The target is a NERD domain-containing protein from Eubacteriales.

Target sequence: MDYETKDKLFLVEYKNAKVQGAKKPEAFKPKDEKVLNKVAKKFYDSLHYLTLLGKEKPKEYVYILEYPYGDSSSRKMVRNRLKGKLPFTLQENIGKGKRLIEKVEVLSIAEWNANDQYGKFPIRPCE

Starting nanobody, numbered sequentially along the chain: QVQLVESGGGLVQAGGSLRLSCAASGYTISDGIMGWFRQAPGKEREGVAAMLGFLNITLYADSVKGRFTISRDKGKNTVYLQMDSLKPEDTATYYCAAKDPRSEDTEFTHWGQGTQVTVSS

Backbone model:
Amino acid sequence: MDYETKDKLFLVEYKNAKVQGAKKPEAFKPKDEKVLNKVAKKFYDSLHYLTLLGKEKPKEYVYILEYPYGDSSSRKMVRNRLKGKLPFTLQENIGKGKRLIEKVEVLSIAEWNANDQYGKFPIRPCE
Amino acid sequence: QVQLVESGGGLVQAGGSLRLSCAASGYTISDGIMGWFRQAPGKEREGVAAMLGFLNITLYADSVKGRFTISRDKGKNTVYLQMDSLKPEDTATYYCAAKDPRSEDTEFTHWGQGTQVTVSS
Repeated sequence: MDYETKDKLFLVEYKNAKVQGAKKPEAFKPKDEKVLNKVAKKFYDSLHYLTLLGKEKPKEYVYILEYPYGDSSSRKMVRNRLKGKLPFTLQENIGKGKRLIEKVEVLSIAEWNANDQYGKFPIRPCE
Repeated sequence: QVQLVESGGGLVQAGGSLRLSCAASGYTISDGIMGWFRQAPGKEREGVAAMLGFLNITLYADSVKGRFTISRDKGKNTVYLQMDSLKPEDTATYYCAAKDPRSEDTEFTHWGQGTQVTVSS
């Protein structure tokens, strides 16, 4: 969901395709445009909500993504595709003096837990 | 080939209104990211409004929020900028720009020629 430090807001979206009720978890396509558009839309919905609350701190967006045969390289590809849908360039030109997004990451649960900052709030895998 | 053609600029008194148009060809606005930008003499170009057509979302610079409205006509493949309550500070060349949300490139890659808006006291 989200959490906040003194200097930043962290927006977290979670998708675990390994434990979906689908009969074929391998059918999940992490680079599918519909999937990526939904993930991007959730960022903009959160941005709108935070703006209404007057929360203007810099934001990091973390997409925690588990899927069959997922690895660091494939998650970087997902991140790069997602990045083109987020307001990185727009913020330099639309929100002068204001940051809409500082960073986007796509991480596994293990990568989240091992991160010096995010790992302070570890996520336990479903059993 | 992507082409963007702006129109609707002109001279208007403060408090007045103008409507800018951006007709696109070779680019489907319902699938894309469209932006309006402006540049006044001696200043850096700044973003004014954006339409994220692929998500049906609009964004505005704080300086124009509540006064400017971005909209579209899918049938004409055209994006509009309705500019109300104009101020002398809004005087600039206004540009339409586009980028592909499927690209990893974050920059706007297609630009129109610009249309002049002059707001007099």

Every structure and outcome here is a computed prediction, and none has been tested by experiment.

## Candidate 1

The binder's Leu52, in CDR2, rests against target Tyr44, while its Asp105, in CDR3, only grazes target Gly84. What should we expect from changing leucine 52 to asparagine and aspartate 105 to tyrosine?

Prediction: Much weaker binding, so the starting design remains the current lead.

No reliable pose emerges. A polar amide may be a poor replacement for leucine beside an aromatic ring.

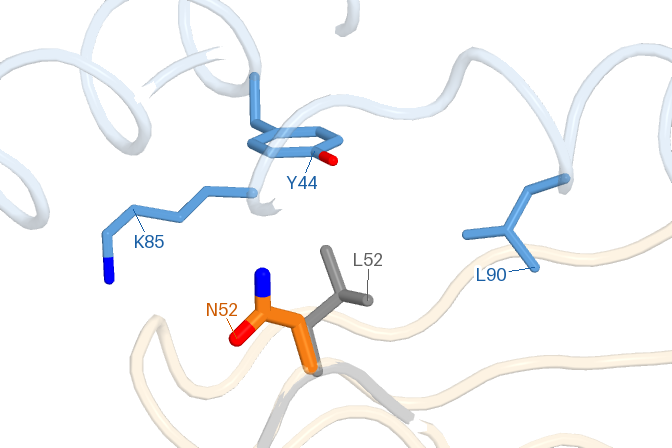
Leucine 52 to asparagine near target Tyr44, Lys85 and Leu90, with the old side chain gray, the new one orange and target residues blue. Dashes in these pictures mark polar contacts in a single prediction; some don't hold up in repeat predictions, and the text doesn't count them.

## Candidate 2

Binder Ile57, in CDR2, touches target Tyr44, and binder Glu104, in CDR3, lies against target Asn80 and Arg81. Would the binder hold more firmly with isoleucine 57 to tyrosine and glutamate 104 to aspartate?

Prediction: Yes, far more firmly. Both substitutions carry forward in the new lead.

Tyr57 spans target Tyr44, Leu47 and Leu90, while Asp104 makes no lasting contact. The pose shifts: binder Ile33, Ala50 and Leu52 gain contacts with target Thr89, Ile94 and Leu90, respectively. Binder Ala61 leaves target Ile94, and hydrogen bonds to target Gly84 and Lys85 disappear. The ring plausibly covers the hydrophobic patch better, though either substitution could contribute.

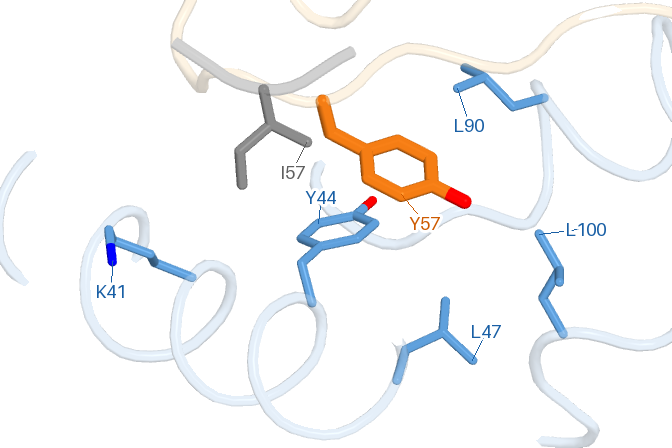
Isoleucine 57 to tyrosine near target Tyr44, Leu47 and Leu90.

## Candidate 3

In the binder's CDR3, Lys99 touches target Thr89, and Phe108 touches Thr89 and Asn93. Does binding rise after lysine 99 to arginine and phenylalanine 108 to tyrosine?

Prediction: No, it falls sharply.

The binder cannot be placed with confidence. Both substitutions add bulk near target Thr89, where room may be limited.

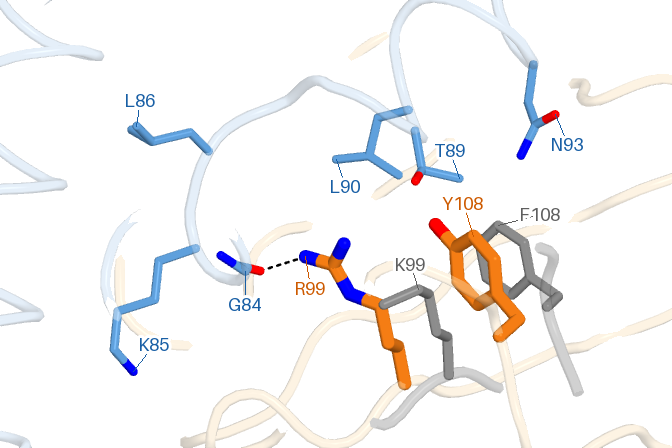
Lysine 99 to arginine and phenylalanine 108 to tyrosine near target Thr89 and Asn93.

## Candidate 4

In CDR2, binder Leu55 meets target Asn37, Ala40, Lys41 and Tyr44, and binder Leu59 meets target Leu90, Ile94, Lys98 and Leu100. What is the expected effect of leucine 55 to methionine and leucine 59 to proline?

Prediction: Binding is greatly diminished.

Met55 loses target Asn37, and Pro59 keeps only Leu90 and Ile94. The salt bridge from binder Asp62 to target Lys98 also breaks. Proline has less reach and may distort the backbone.

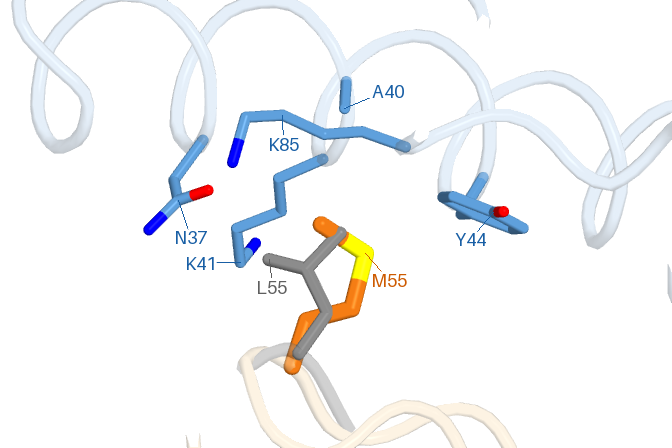
Leucine 55 to methionine near target Asn37, Ala40, Lys41 and Tyr44.

## Candidate 5

Binder Gly53, in CDR2, has no regular partner, whereas binder Tyr57 covers target Tyr44, Leu47 and Leu90. Would glycine 53 to serine and tyrosine 57 to isoleucine give a firmer hold?

Prediction: No, a far looser one.

The pose becomes uncertain. Returning to isoleucine probably sacrifices the ring's coverage, but serine could also strain the loop.

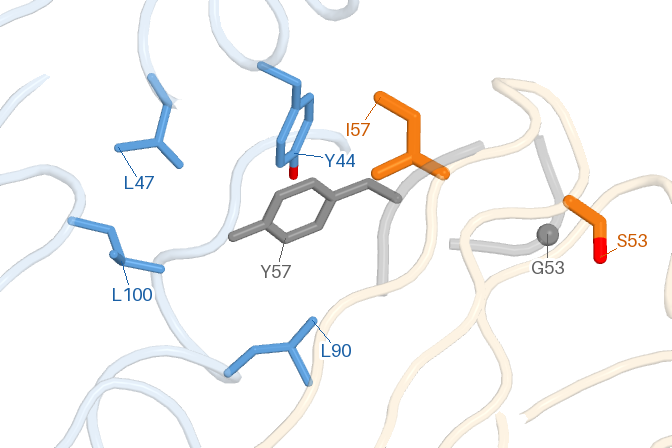
Glycine 53 to serine and tyrosine 57 to isoleucine, with target Tyr44, Leu47 and Leu90.

## Candidate 6

Binder Leu59 lies among target Leu90, Ile94, Lys98 and Leu100, and binder Phe108 against target Thr89 and Asn93. Does binding increase with leucine 59 to phenylalanine and phenylalanine 108 to leucine?

Prediction: No, it drops steeply.

Phe59 touches target Tyr44 and Leu90, abandoning the other three partners, and Leu108 keeps only Thr89. New hydrogen bonds from the binder to target Asp45 and Thr89 apparently cannot offset the lost packing.

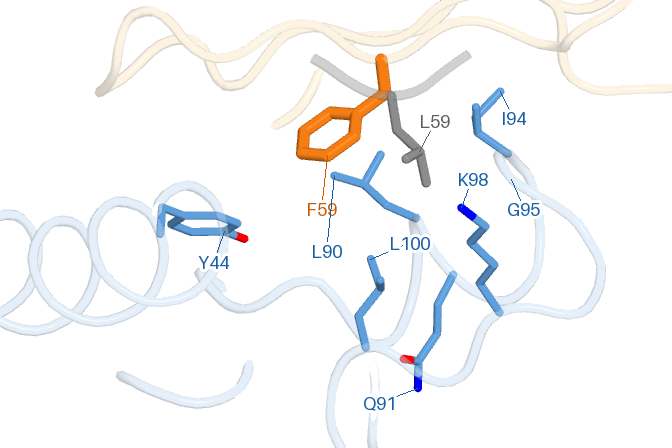
Leucine 59 to phenylalanine near target Tyr44, Leu90, Ile94 and Lys98.

## Candidate 7

Binder Leu52 now contacts target Tyr44 and Leu90, and binder Leu59 sits by target Leu90, Ile94, Lys98 and Leu100. How should leucine 52 to phenylalanine and leucine 59 to isoleucine affect binding?

Prediction: They weaken it severely.

No dependable arrangement is found. Both positions remain hydrophobic, so shape may be the issue, through either the larger ring or the relocated branch.

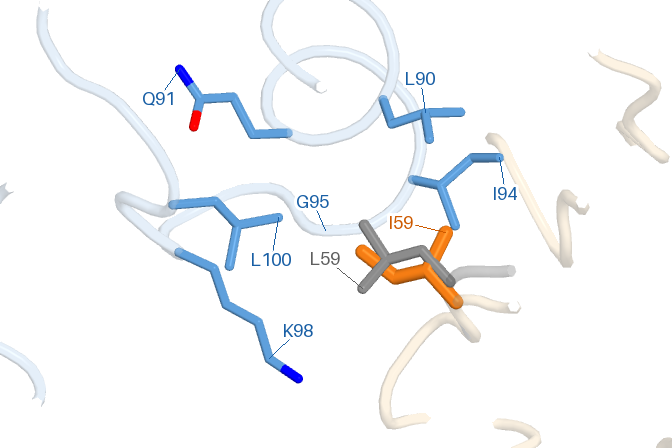
Leucine 59 to isoleucine near target Leu90, Ile94, Lys98 and Leu100.

## Candidate 8

Binder Ala50, in CDR2, touches target Leu90 and Ile94. Binder Thr106, in CDR3, meets target Phe88, Thr89 and Glu92, and its backbone hydrogen-bonds to Asn93. Would alanine 50 to lysine and threonine 106 to phenylalanine tighten the grip?

Prediction: No, the grip is much looser.

The model settles on no convincing pose. Lysine may bury a charge against hydrophobic residues, and phenylalanine may crowd the target helix.

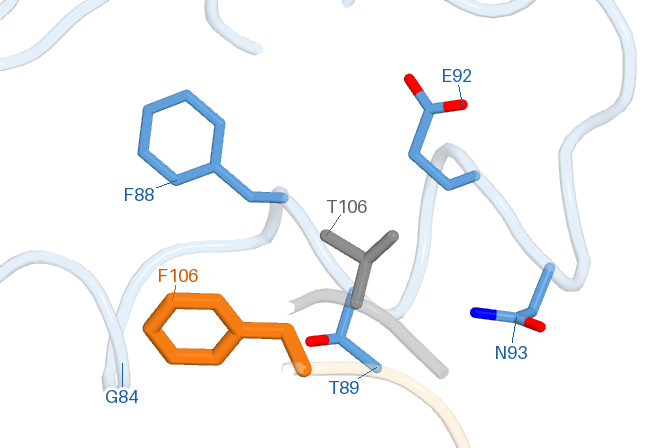
Threonine 106 to phenylalanine near target Phe88, Thr89, Glu92 and Asn93.

## Candidate 9

Binder Tyr57 rests on target Tyr44, Leu47 and Leu90, and binder Phe108 on target Thr89 and Asn93. Does binding go up after tyrosine 57 to histidine and phenylalanine 108 to methionine?

Prediction: No, it goes down a long way.

The placement is unreliable. Histidine is smaller and more polar, and methionine lacks a flat face, so both may pack less well.

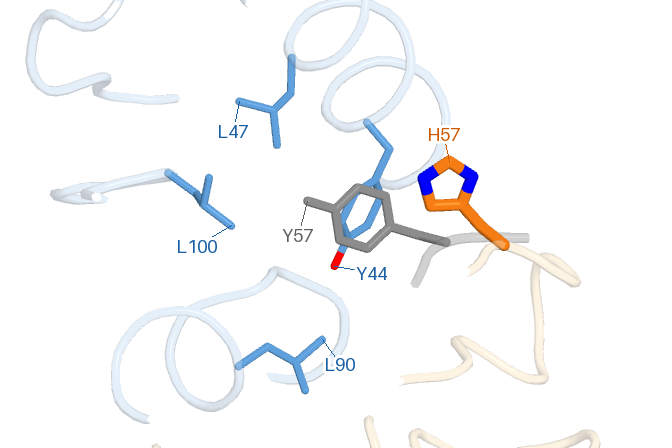
Tyrosine 57 to histidine near target Tyr44, Leu47 and Leu90.

## Candidate 10

Binder Phe54, in CDR2, touches target Lys85, while binder Thr106 engages target Phe88, Thr89, Glu92 and Asn93. What do we expect from phenylalanine 54 to tyrosine and threonine 106 to glycine?

Prediction: A large loss of binding.

Tyr54 adds contact with target Asn37 and a hydrogen bond to the Lys85 backbone. Gly106 has only a backbone hydrogen bond to target Thr89, and binder Tyr57 slips off target Leu90. Losing threonine's packing seems the likelier cause.

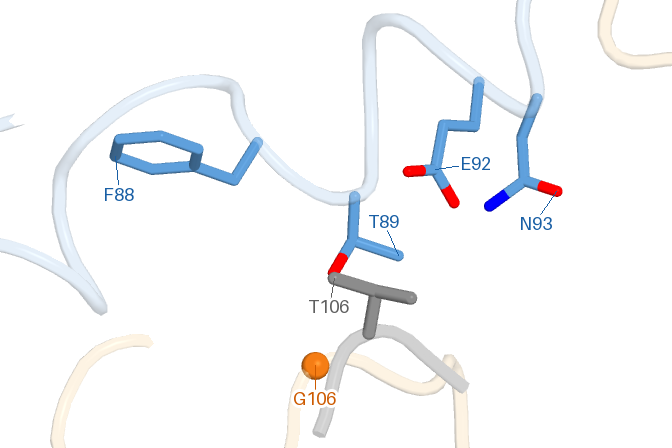
Threonine 106 to glycine near target Phe88, Thr89, Glu92 and Asn93.

## Candidate 11

Binder Leu52 contacts target Tyr44 and Leu90, and binder Asp105 just brushes target Thr89. Would the binder hold on better with leucine 52 to valine and aspartate 105 to tyrosine?

Prediction: No, about as firmly as before, so the current lead stays.

Val52 keeps both partners, Tyr105 remains peripheral, and contacts elsewhere are both gained and lost. This tolerance of Tyr105 suggests that asparagine was the problem in candidate 1, although the surrounding design differs.

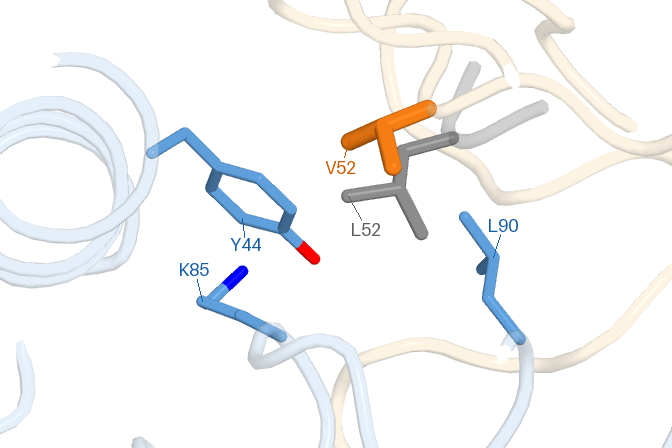
Leucine 52 to valine near target Tyr44, Lys85 and Leu90.

## Candidate 12

Binder Leu55 lies along target Asn37, Ala40, Lys41 and Tyr44, and binder Tyr57 covers target Tyr44, Leu47 and Leu90. Does binding rise with leucine 55 to threonine and tyrosine 57 to tryptophan?

Prediction: No, it falls.

Trp57 keeps tyrosine's partners and adds target Pro87 and Leu100, but Thr55 only skims Lys41. The loss at 55 may outweigh the extra coverage, leaving tryptophan's own value unresolved.

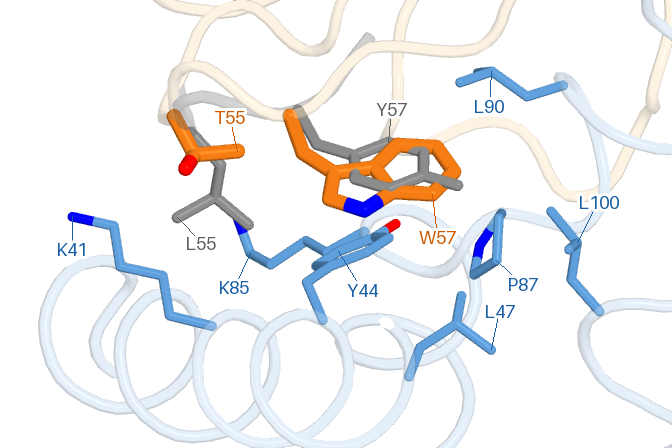
Leucine 55 to threonine and tyrosine 57 to tryptophan near target Lys41, Tyr44, Pro87 and Leu100.

## Candidate 13

Binder Tyr57 sits on target Tyr44, Leu47 and Leu90, while binder Arg102, in CDR3, touches the like-charged target Arg81. What is the likely effect of tyrosine 57 to arginine and arginine 102 to serine?

Prediction: Binding is heavily reduced.

No trustworthy pose results. Serine should relieve the repulsion, but putting a charge on the hydrophobic patch may cost much more.

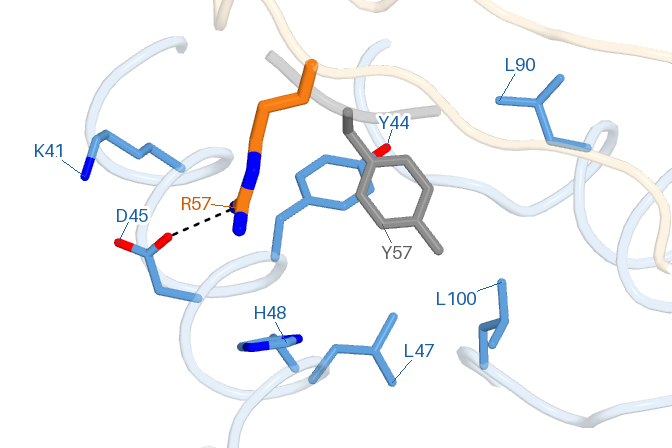
Tyrosine 57 to arginine near target Tyr44, Asp45, Leu47 and Leu90.

## Candidate 14

Binder Pro101, in CDR3, touches target Gly84, and binder Thr106 meets target Phe88, Thr89, Glu92 and Asn93. Would proline 101 to serine and threonine 106 to glycine secure the binder more firmly?

Prediction: No, much less firmly.

Ser101 hardly reaches target Lys85, and Gly106 again offers only a backbone hydrogen bond to Thr89. The repeated loss points toward threonine's side chain, though neither glycine candidate isolates it.

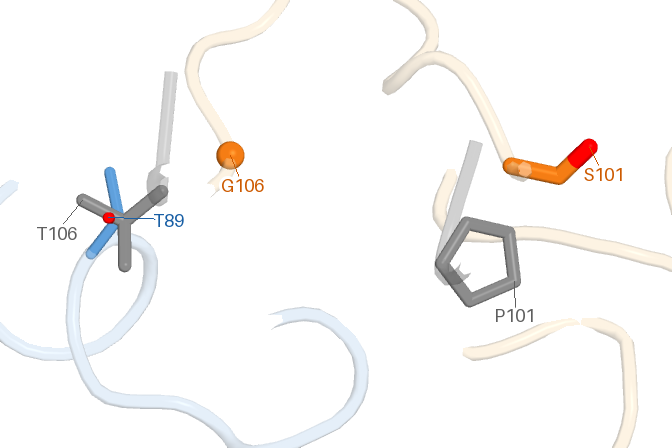
Proline 101 to serine and threonine 106 to glycine, with target Thr89.

## Candidate 15

Binder Phe54 rests against target Lys85, and binder Pro101 against target Gly84. Does binding increase after phenylalanine 54 to tyrosine and proline 101 to threonine?

Prediction: Yes, it rises, and both substitutions join the lead.

Tyr54 again adds target Asn37 and hydrogen-bonds to the Lys85 backbone, while Thr101 touches both Gly84 and Lys85. Binder Ala50 loses target Leu90, and binder Leu55 loses target Asn37. With Thr106 retained, the closer engagement around Lys85 plausibly pays off, though the credit cannot be divided.

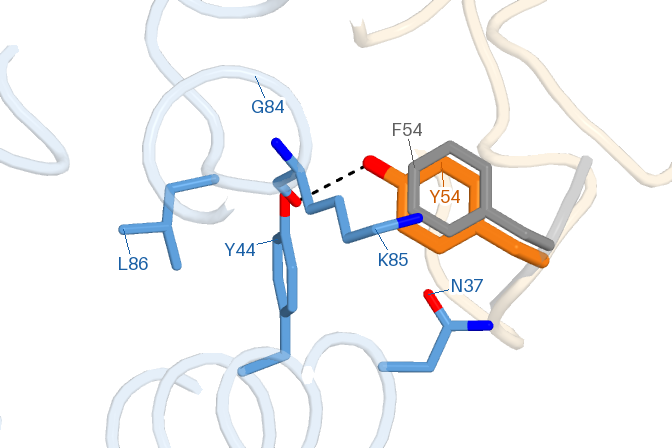
Phenylalanine 54 to tyrosine near target Asn37, Gly84 and Lys85.

## What does this target want?

The best design is candidate 15, which carries Tyr54, Tyr57, Thr101 and Asp104. Its modelled interface is confident, and its predicted binding is far better than the starting nanobody's.

Final sequence: QVQLVESGGGLVQAGGSLRLSCAASGYTISDGIMGWFRQAPGKEREGVAAMLGYLNYTLYADSVKGRFTISRDKGKNTVYLQMDSLKPEDTATYYCAAKDTRSDDTEFTHWGQGTQVTVSS

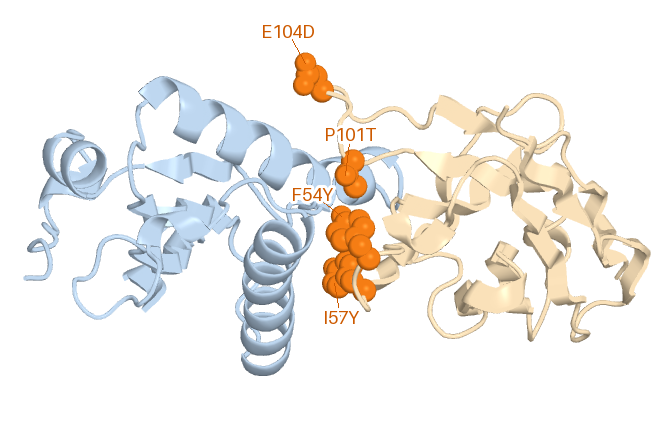
The final complex, with the target pale blue, the binder pale orange and side chains that differ from the start as orange spheres.

Because substitutions came in pairs, preferences at single positions remain inferences. The predictions favor a hydrophobic CDR2 face over target Tyr44, Leu47, Leu90 and Ile94. On the binder, that means a large aromatic such as tyrosine at 57, leucine at 55 and 59, leucine or valine at 52, and a small residue at 50.

Around that core, they favor binder Tyr54 and Thr101 beside target Lys85, and binder Lys99, Thr106 and Phe108 along the target helix bearing Thr89 and Asn93. The final model also has salt bridges from binder Asp62 to target Lys98 and from binder Arg102 to target Glu33. Binder position 105 appears more forgiving.

The predictions argue against charged or small polar side chains on the hydrophobic face, reshaping Leu59, replacing Phe108, and either removing or greatly enlarging the side chain at 106.